# Mutating a minibinder against a plant TIR domain

The target is a TIR domain-containing protein from Brassicaceae.

Target sequence: MLAISSTKVETGPEVFINFRGAELRTNFVSHLHAELKLQGINAFIDTDEDAGEKLENLFRRIEESRVALAILSSRYTESRWCLDELVRIKECVDRCTLWVIPILYKLKPATVKKLEGDFGDKLWNLWRQRGHHRGDTIIKWDAALQDVAARSLMVLEEHRDYCTIVHFS

Starting minibinder: SEEEEEEEEEKKRLLILKRTVLAILSVMLLEYGETNPEAREVLEKYKKKIKKVKNEEEFEEVMERFQEEIEEALSQ

Co-folded model of the target and the binder:
């Protein structure tokens, strides 16, 4: 499957997929990845279960990409890696070398903008656990989240009507 | 020339953007299309519209309108 996307024409992926959550990998993200392949797009999915992949390699793949999909969900802020990747994505977007398409997966825009509820609590807890050495880390994470939330978002939300059933996970 | 290289790169990025959105819309059709006829109609409409996009400014405009319409369709 992924082997057919490997060519020697270009060194990096065309699309970088930034997300958190194993359940997304087995449904939404796997469907999206398969569909990108059908569209002829070489897409990279960070399977960061390998503790051996260095952050520098992930950053290089982001920098080599032309499009990033930032898929934010309720568990997104549990992952320092996702947040660090998002900061790098923002830096590339600011330099006009990368286009970001934000997707809010079962997550309201207001939750991200206001850092509400569990989403915000997890962000703060993550910073307290490992990030106390630098206050600018939380500032960069917040700035990246706010930048994504300010863009034209693609929102995938299960509505309260409950006559419409969304089977993502 | 340097100008020709810039134009080619912009066209490549636009193609990647369009194909990426088409993939997203296709996945959304799988998730919403059977249970939400209004969402299905919006998704089909915008698959056609995105194919016709000629530049990044149009891409942004189309995506903004898509977001407005899909949010309304999903709010039912």
């Amino acid at each position: 499957m992924l082997a057919i996307s490997s060519t020697k024409v270009e060194t990096g992926p065309e699309v970088f997929i930034n997300f958190r959550g194993a359940e997304l990998r087995t449904n939404f993200v796997s469907h999206l990845h398969a569909e990108l392949k059908l569209q002829g797009i070489n897409a990279f999915i960070d399977t960061d279960e390998d503790a051996g992949e260095k952050l520098e390699n992930l950053f290089r793949r982001i920098e080599e990409s032309r499009v990033a999909l930032a898929i934010l969900s309720s568990r997104y802020t549990e992952s320092r890696w996702c947040l660090d990747e998002l900061v790098r994505i923002k830096e590339c977007v600011d330099r006009c070398t990368l286009w970001v398409i934000p997707i809010l997966y079962k997550l309201k825009p207001a939750t991200v903008k206001k850092l509400e509820g569990d989403f915000g609590d997890k962000l703060w807890n993550l910073w307290r656990q490992r990030g106390h050495h630098r206050g600018d880390t939380i500032i960069k994470w917040d700035a990246a989240l706010q930048d994504v939330a300010a863009r034209s978002l693609m929102v995938l939300e299960e509505h309260r009507d409950y006559c419409t059933i969304v089977h993502f996970s | 020339s340097e100008e020709e290289e810039e134009e080619e790169e912009e066209k490549k990025r636009l193609l990647i953007l369009k194909r990426t959105v088409l993939a997203i819309l296709s996945v959304m059709l799988l998730e919403y299309g059977e249970t939400n006829p209004e969402a299905r109609e919006v998704l089909e409409k915008y698959k056609k519209k995105i194919k016709k996009v000629k530049n990044e400014e149009e891409f942004e405009e189309v995506m903004e309108r898509f977001q407005e319409e899909i949010e309304e369709a999903l709010s039912q």

Every structure and every gain, loss or tie described here is a computed estimate, not a measurement.

## Design 1: T20I, L25F

This design ranks worse than the starting binder, the initial reference. Binder Thr20 rests against target Leu36 and Leu69, and isoleucine also reaches Val15, Val67 and Ile101. Phe25 makes no lasting contact, while binder Ile16, Arg19 and Phe59 each lose a partner. Extra hydrophobic contact at position 20 may come at its neighbors' expense.

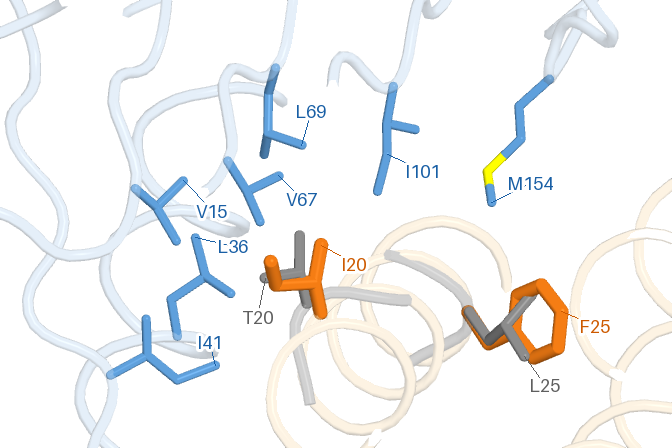
T20I and L25F near target Leu36, Leu69 and Met154, with old side chains gray, new ones orange and target residues blue. Dashes in these pictures mark polar contacts in a single prediction; the text follows the consensus of the predictions, so the two can differ.

## Design 2: L25E, N36D

The result is a tie, so the reference stays. Binder Leu25 only grazes target Met154, and neither Asn36 nor the new acidic residues engage the target, leaving little to gain or lose.

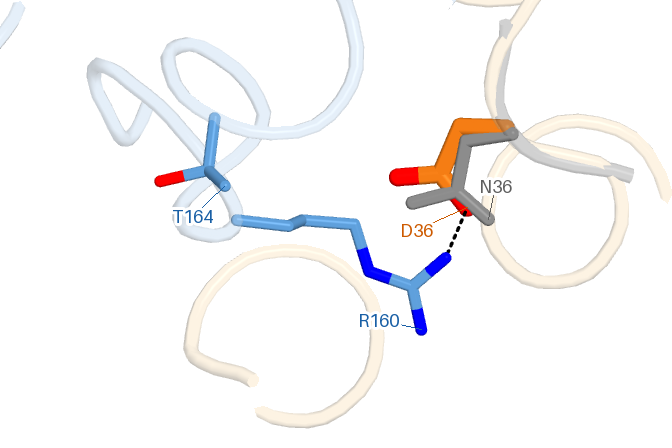
N36D with target Arg160 and Thr164.

## Design 3: I24V, E31Y

Against the reference, this pair scores about level and is not kept. Binder Val24 retains isoleucine's contacts with target Ile103 and Met154 and adds Leu32. Tyr31, unlike the glutamate, settles against target Phe28 and Tyr105, but the added aromatic contact brings no net benefit.

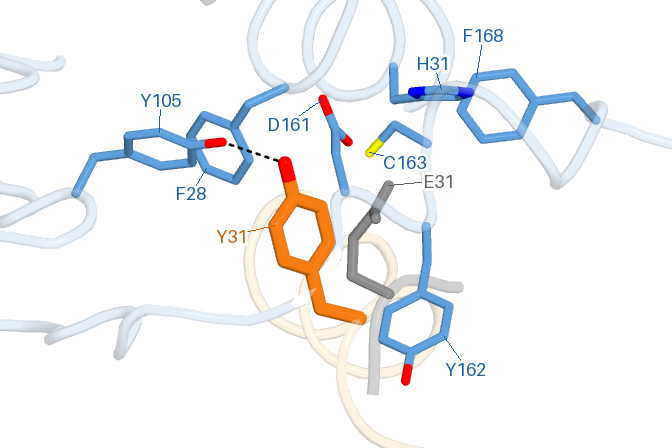
E31Y with target Phe28, His31 and Tyr105.

## Design 4: E9H, I16F, V21M

These mutations score far below the reference. Binder His9 gives up the salt bridge to target Arg66, Phe16 loses isoleucine's contact with target Ile41, and Met21 finds no partner. Binder Tyr32 also loses its hydrogen bond to the target's Glu157 backbone. The ring may fit poorly at position 16, though the effects cannot be separated.

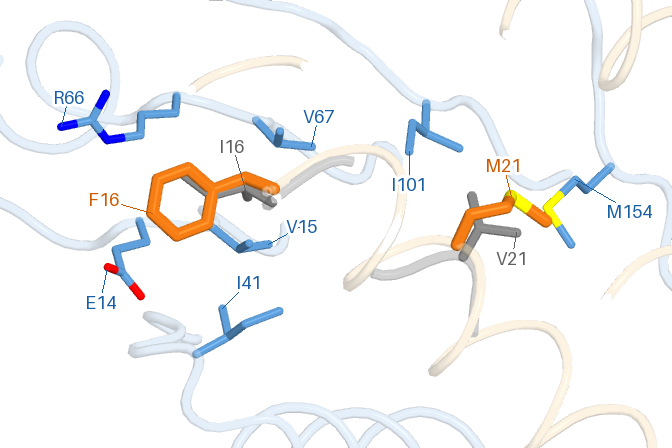
I16F and V21M near target Ile41, Arg66, Val67 and Ile101.

## Design 5: K12H, A23F, E56L

The design ranks far worse, and the binder shifts on the target. Its His12 replaces a like-charge encounter with hydrogen bonds to target Glu14 and Arg66, and Leu56 stays on target Trp99. Binder Ala23 sits against target Glu35 and Leu36, whereas phenylalanine leaves Leu36 and spreads toward Phe28, His31 and Leu32. That bulk plausibly displaces the first helix.

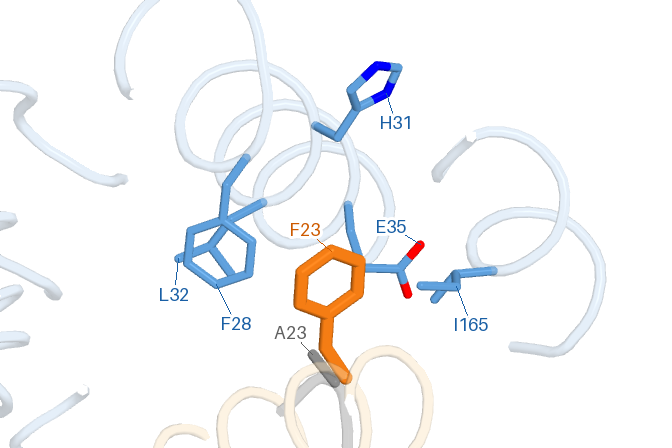
A23F with target Phe28, His31, Leu32 and Glu35, the old binder overlaid on the new pose.

## Design 6: R13T, Q67A

This pair scores above the reference and takes its place. Binder Arg13 leans on target Trp99; threonine instead hydrogen-bonds to target Arg66, removing a positive charge near that arginine. Binder Ala67 keeps contact with target Leu153 but gives up glutamine's hydrogen bonds to the Met154 and Val155 backbone. Those bonds appear dispensable, although either mutation could account for the gain.

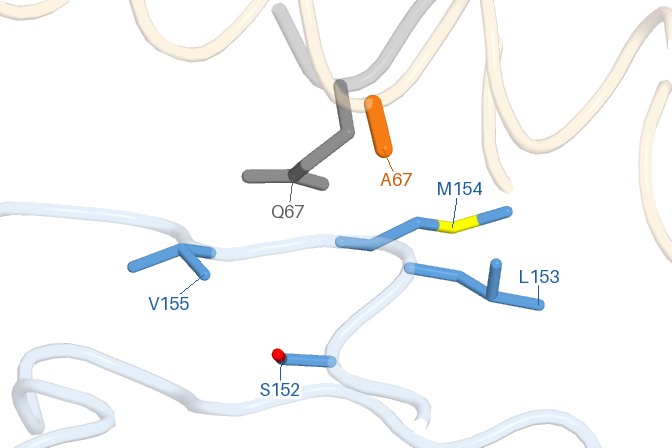
Q67A beside target Ser152, Leu153, Met154 and Val155.

## Design 7: E9S, T13H, E31W

The combination falls below the new reference. Binder Ser9 trades the salt bridge with target Arg66 for hydrogen bonds, and His13 bonds to that arginine's backbone. Trp31 covers target Phe28 and Tyr105, which glutamate only skims, and hydrogen-bonds to target His31. These richer contacts do not explain the drop.

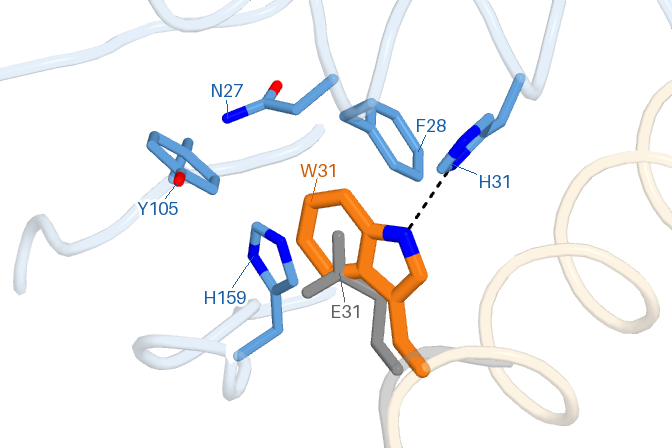
E31W with target Asn27, Phe28, His31, Tyr105 and His159.

## Design 8: I24W, F59L, M63L

A large drop in rank follows, with an altered pose. Binder Trp24 keeps target Ile103 but exchanges Met154 for Phe28. On the third helix, Leu59 loses phenylalanine's contact with target Trp99, and both position 63 and Phe66 leave target Met154. An oversized side chain and lost hydrophobic support probably both contribute.

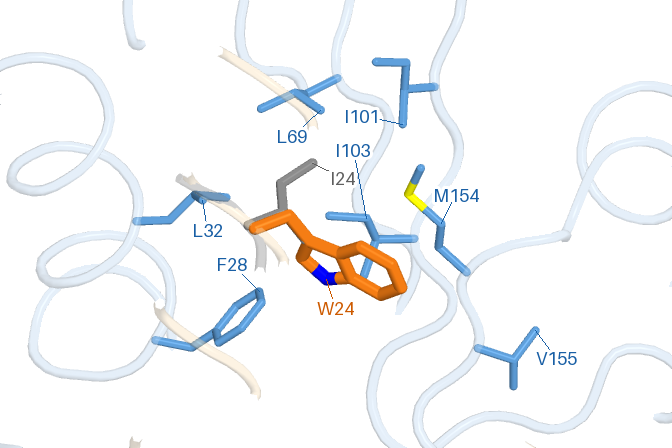
I24W among target Phe28, Leu32, Ile103 and Met154.

## Design 9: L17Y, I24V

This design also scores far below the reference. Binder Tyr17 meets target Val67, Trp99 and Ile101, as leucine does, and Val24 retains its partners. Yet the pose moves, separating binder Phe59 and Glu60 from target Trp99, and Phe66 from target Met154. Since I24V is tolerated in design 3, the larger, more polar tyrosine is the likelier cause.

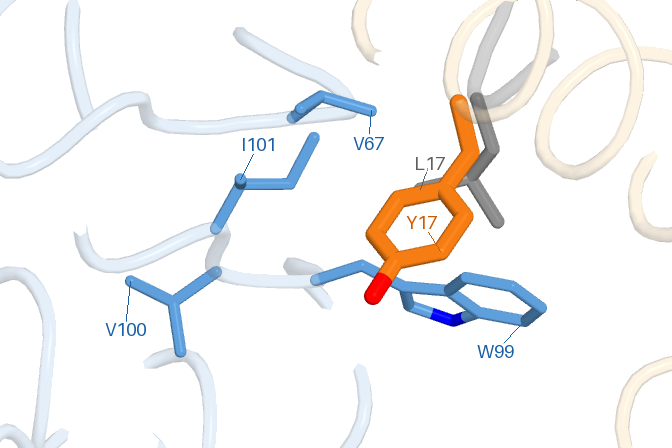
L17Y with target Val67, Trp99 and Ile101.

## Design 10: I16T, T20I, R65K

Together these rank far worse. Binder Thr16 keeps target Arg66 but loses Glu14, Ile41 and Val67, suggesting that a small polar side chain covers this patch poorly. Ile20 again widens its contacts while binder Arg19 loses target Gln39, as in design 1. Position 65 stays off the target.

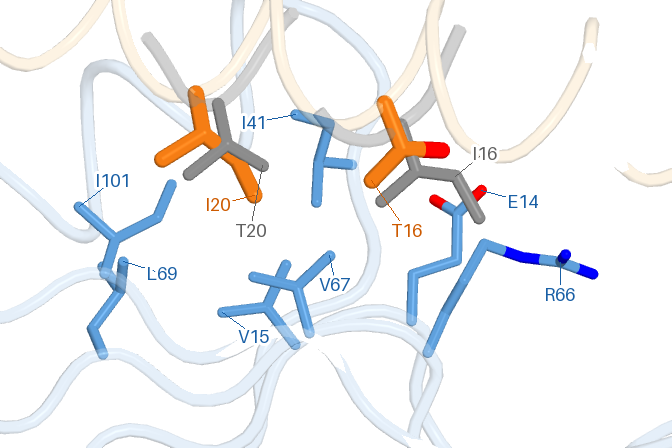
T20I and I16T near target Val15, Ile41, Arg66, Val67 and Leu69.

## Design 11: E5N, T20W, V27A

The design lands far below the reference, and its placement is too uncertain for contacts to be read. In the reference, binder Glu5 is off the interface, Val27 meets target Phe28, His31 and Leu32, and Thr20 sits against target Leu36, Leu69 and Ile101. Tryptophan may well be too large for that last site.

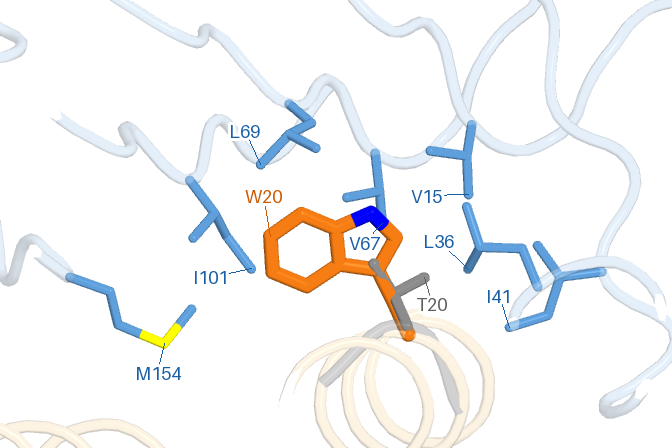
T20W with target Leu36, Leu69 and Ile101.

## Design 12: E9P, T20A, M63Q

The ranking is essentially unchanged, and the reference remains. Binder Pro9 loses the salt bridge to target Arg66, Ala20 only brushes threonine's partners, and Gln63 loosens contact with target Met154. Position 20 thus seems to tolerate shrinking better than growing, and the salt bridge alone is unlikely to explain designs 4 and 7.

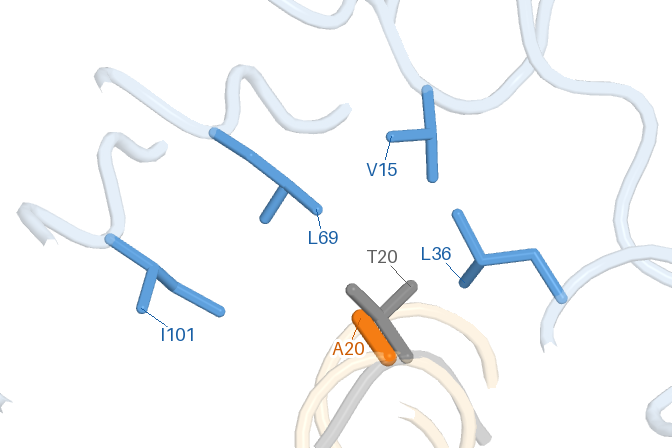
T20A with target Val15, Leu36, Leu69 and Ile101.

## Design 13: I16V, V27A, L30K

This design ranks better and becomes the reference. Binder Val16 lets go of target Arg66 but, unlike threonine, keeps Glu14, Ile41 and Val67. Ala27 retains valine's partners. Where binder Leu30 has no contact, lysine lies against target His31 and forms a salt bridge with Glu35. Binder Asn36 and Leu74 also gain hydrogen bonds to target Glu158 and the His159 backbone, respectively. Smaller side chains and charge pairing may together seat the binder better.

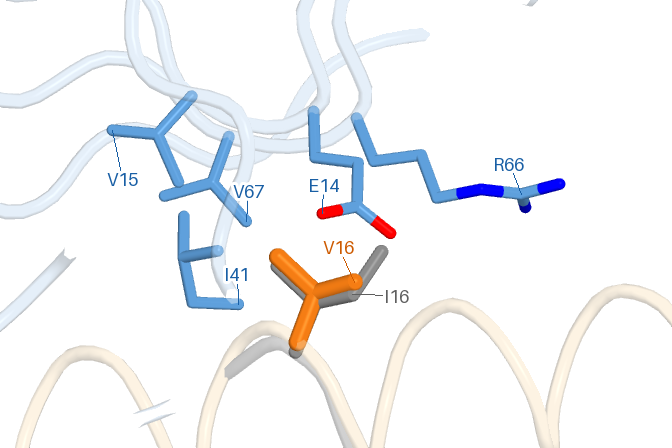
I16V with target Glu14, Ile41, Arg66 and Val67.

## Design 14: E4S, S26N

Neither above nor below the reference, this pair is left behind. Binder position 4 stays off the target. Asn26 adds a hydrogen bond to target Glu35, which serine already touches, perhaps offering little now that binder Lys30 pairs with it.

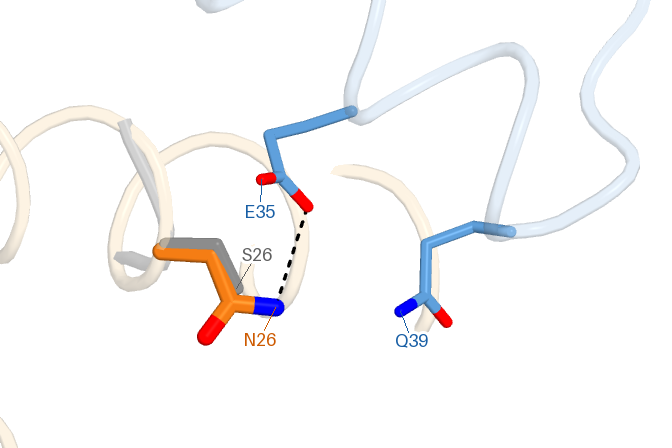
S26N with target Glu35 and Gln39.

## Design 15: L17I, R19S

The rank is far worse than the reference's. Binder Ile17 keeps target Trp99 but loses Val67 and Ile101, suggesting that leucine's branching suits this site better. The short Ser19 no longer reaches target Gln39. Nearby, binder Val16 loses target Ile41, and Thr20 loses target Leu36.

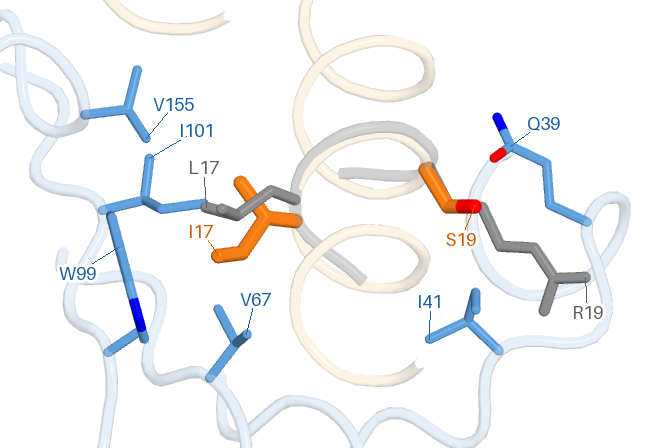
L17I and R19S near target Gln39, Ile41, Val67, Trp99 and Ile101, the old binder overlaid on the new pose.

## Design 16: M28I, E71Q

These score on a par with the reference, which is retained. Binder Ile28 preserves contact with target Phe28 and Leu156, and Gln71 with target Val155. Small losses at binder Leu17 and Leu74 have no evident cost.

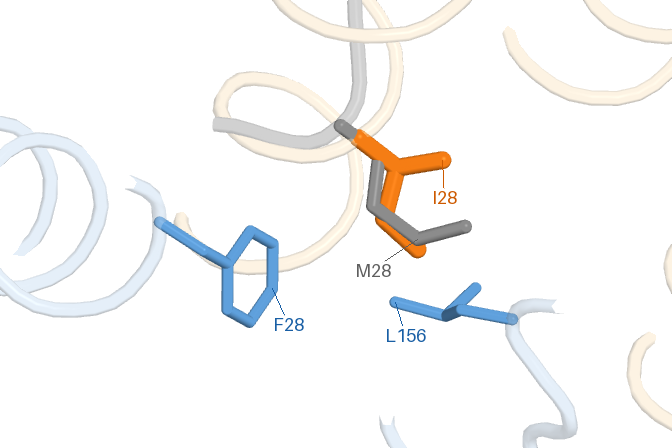
M28I with target Phe28 and Leu156.

## What the predictions favor

Design 13 is the overall best, carrying R13T, I16V, V27A, L30K and Q67A. It ranks better than the start, with a confidently modelled interface.

Final sequence: SEEEEEEEEEKKTLLVLKRTVLAILSAMLKEYGETNPEAREVLEKYKKKIKKVKNEEEFEEVMERFAEEIEEALSQ

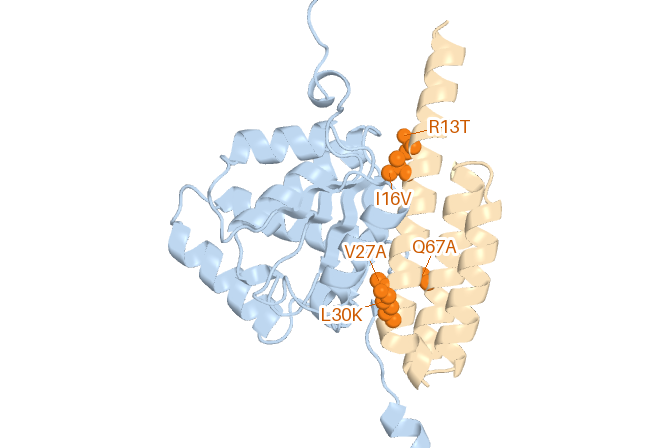
The final complex, with the target pale blue, the binder pale orange and side chains that differ from the start as orange spheres.

Since mutations come in groups, preferences at single positions are inferences. The predictions favor compact side chains along the binder's first helix: valine at 16 against target Ile41 and Val67, leucine at 17 against Val67, Trp99 and Ile101, and threonine or alanine at 20 near Leu36 and Leu69. They also favor alanine at binder positions 23 and 27, and isoleucine or valine at 24 against target Ile103 and Met154.

Around this core, the best design pairs binder Thr13 with target Arg66, Arg19 with target Gln39, and Lys30 with target Glu35. Its third helix supplies Phe59 for target Trp99 and Phe66 for target Met154, while alanine suffices at 67.

The predictions disfavor aromatic rings at binder positions 16, 17, 20, 23 and 24, threonine at 16, and isoleucine at 17 or 20. This target appears to reward a close fit that keeps both contacting helices seated more than it rewards extra contacts.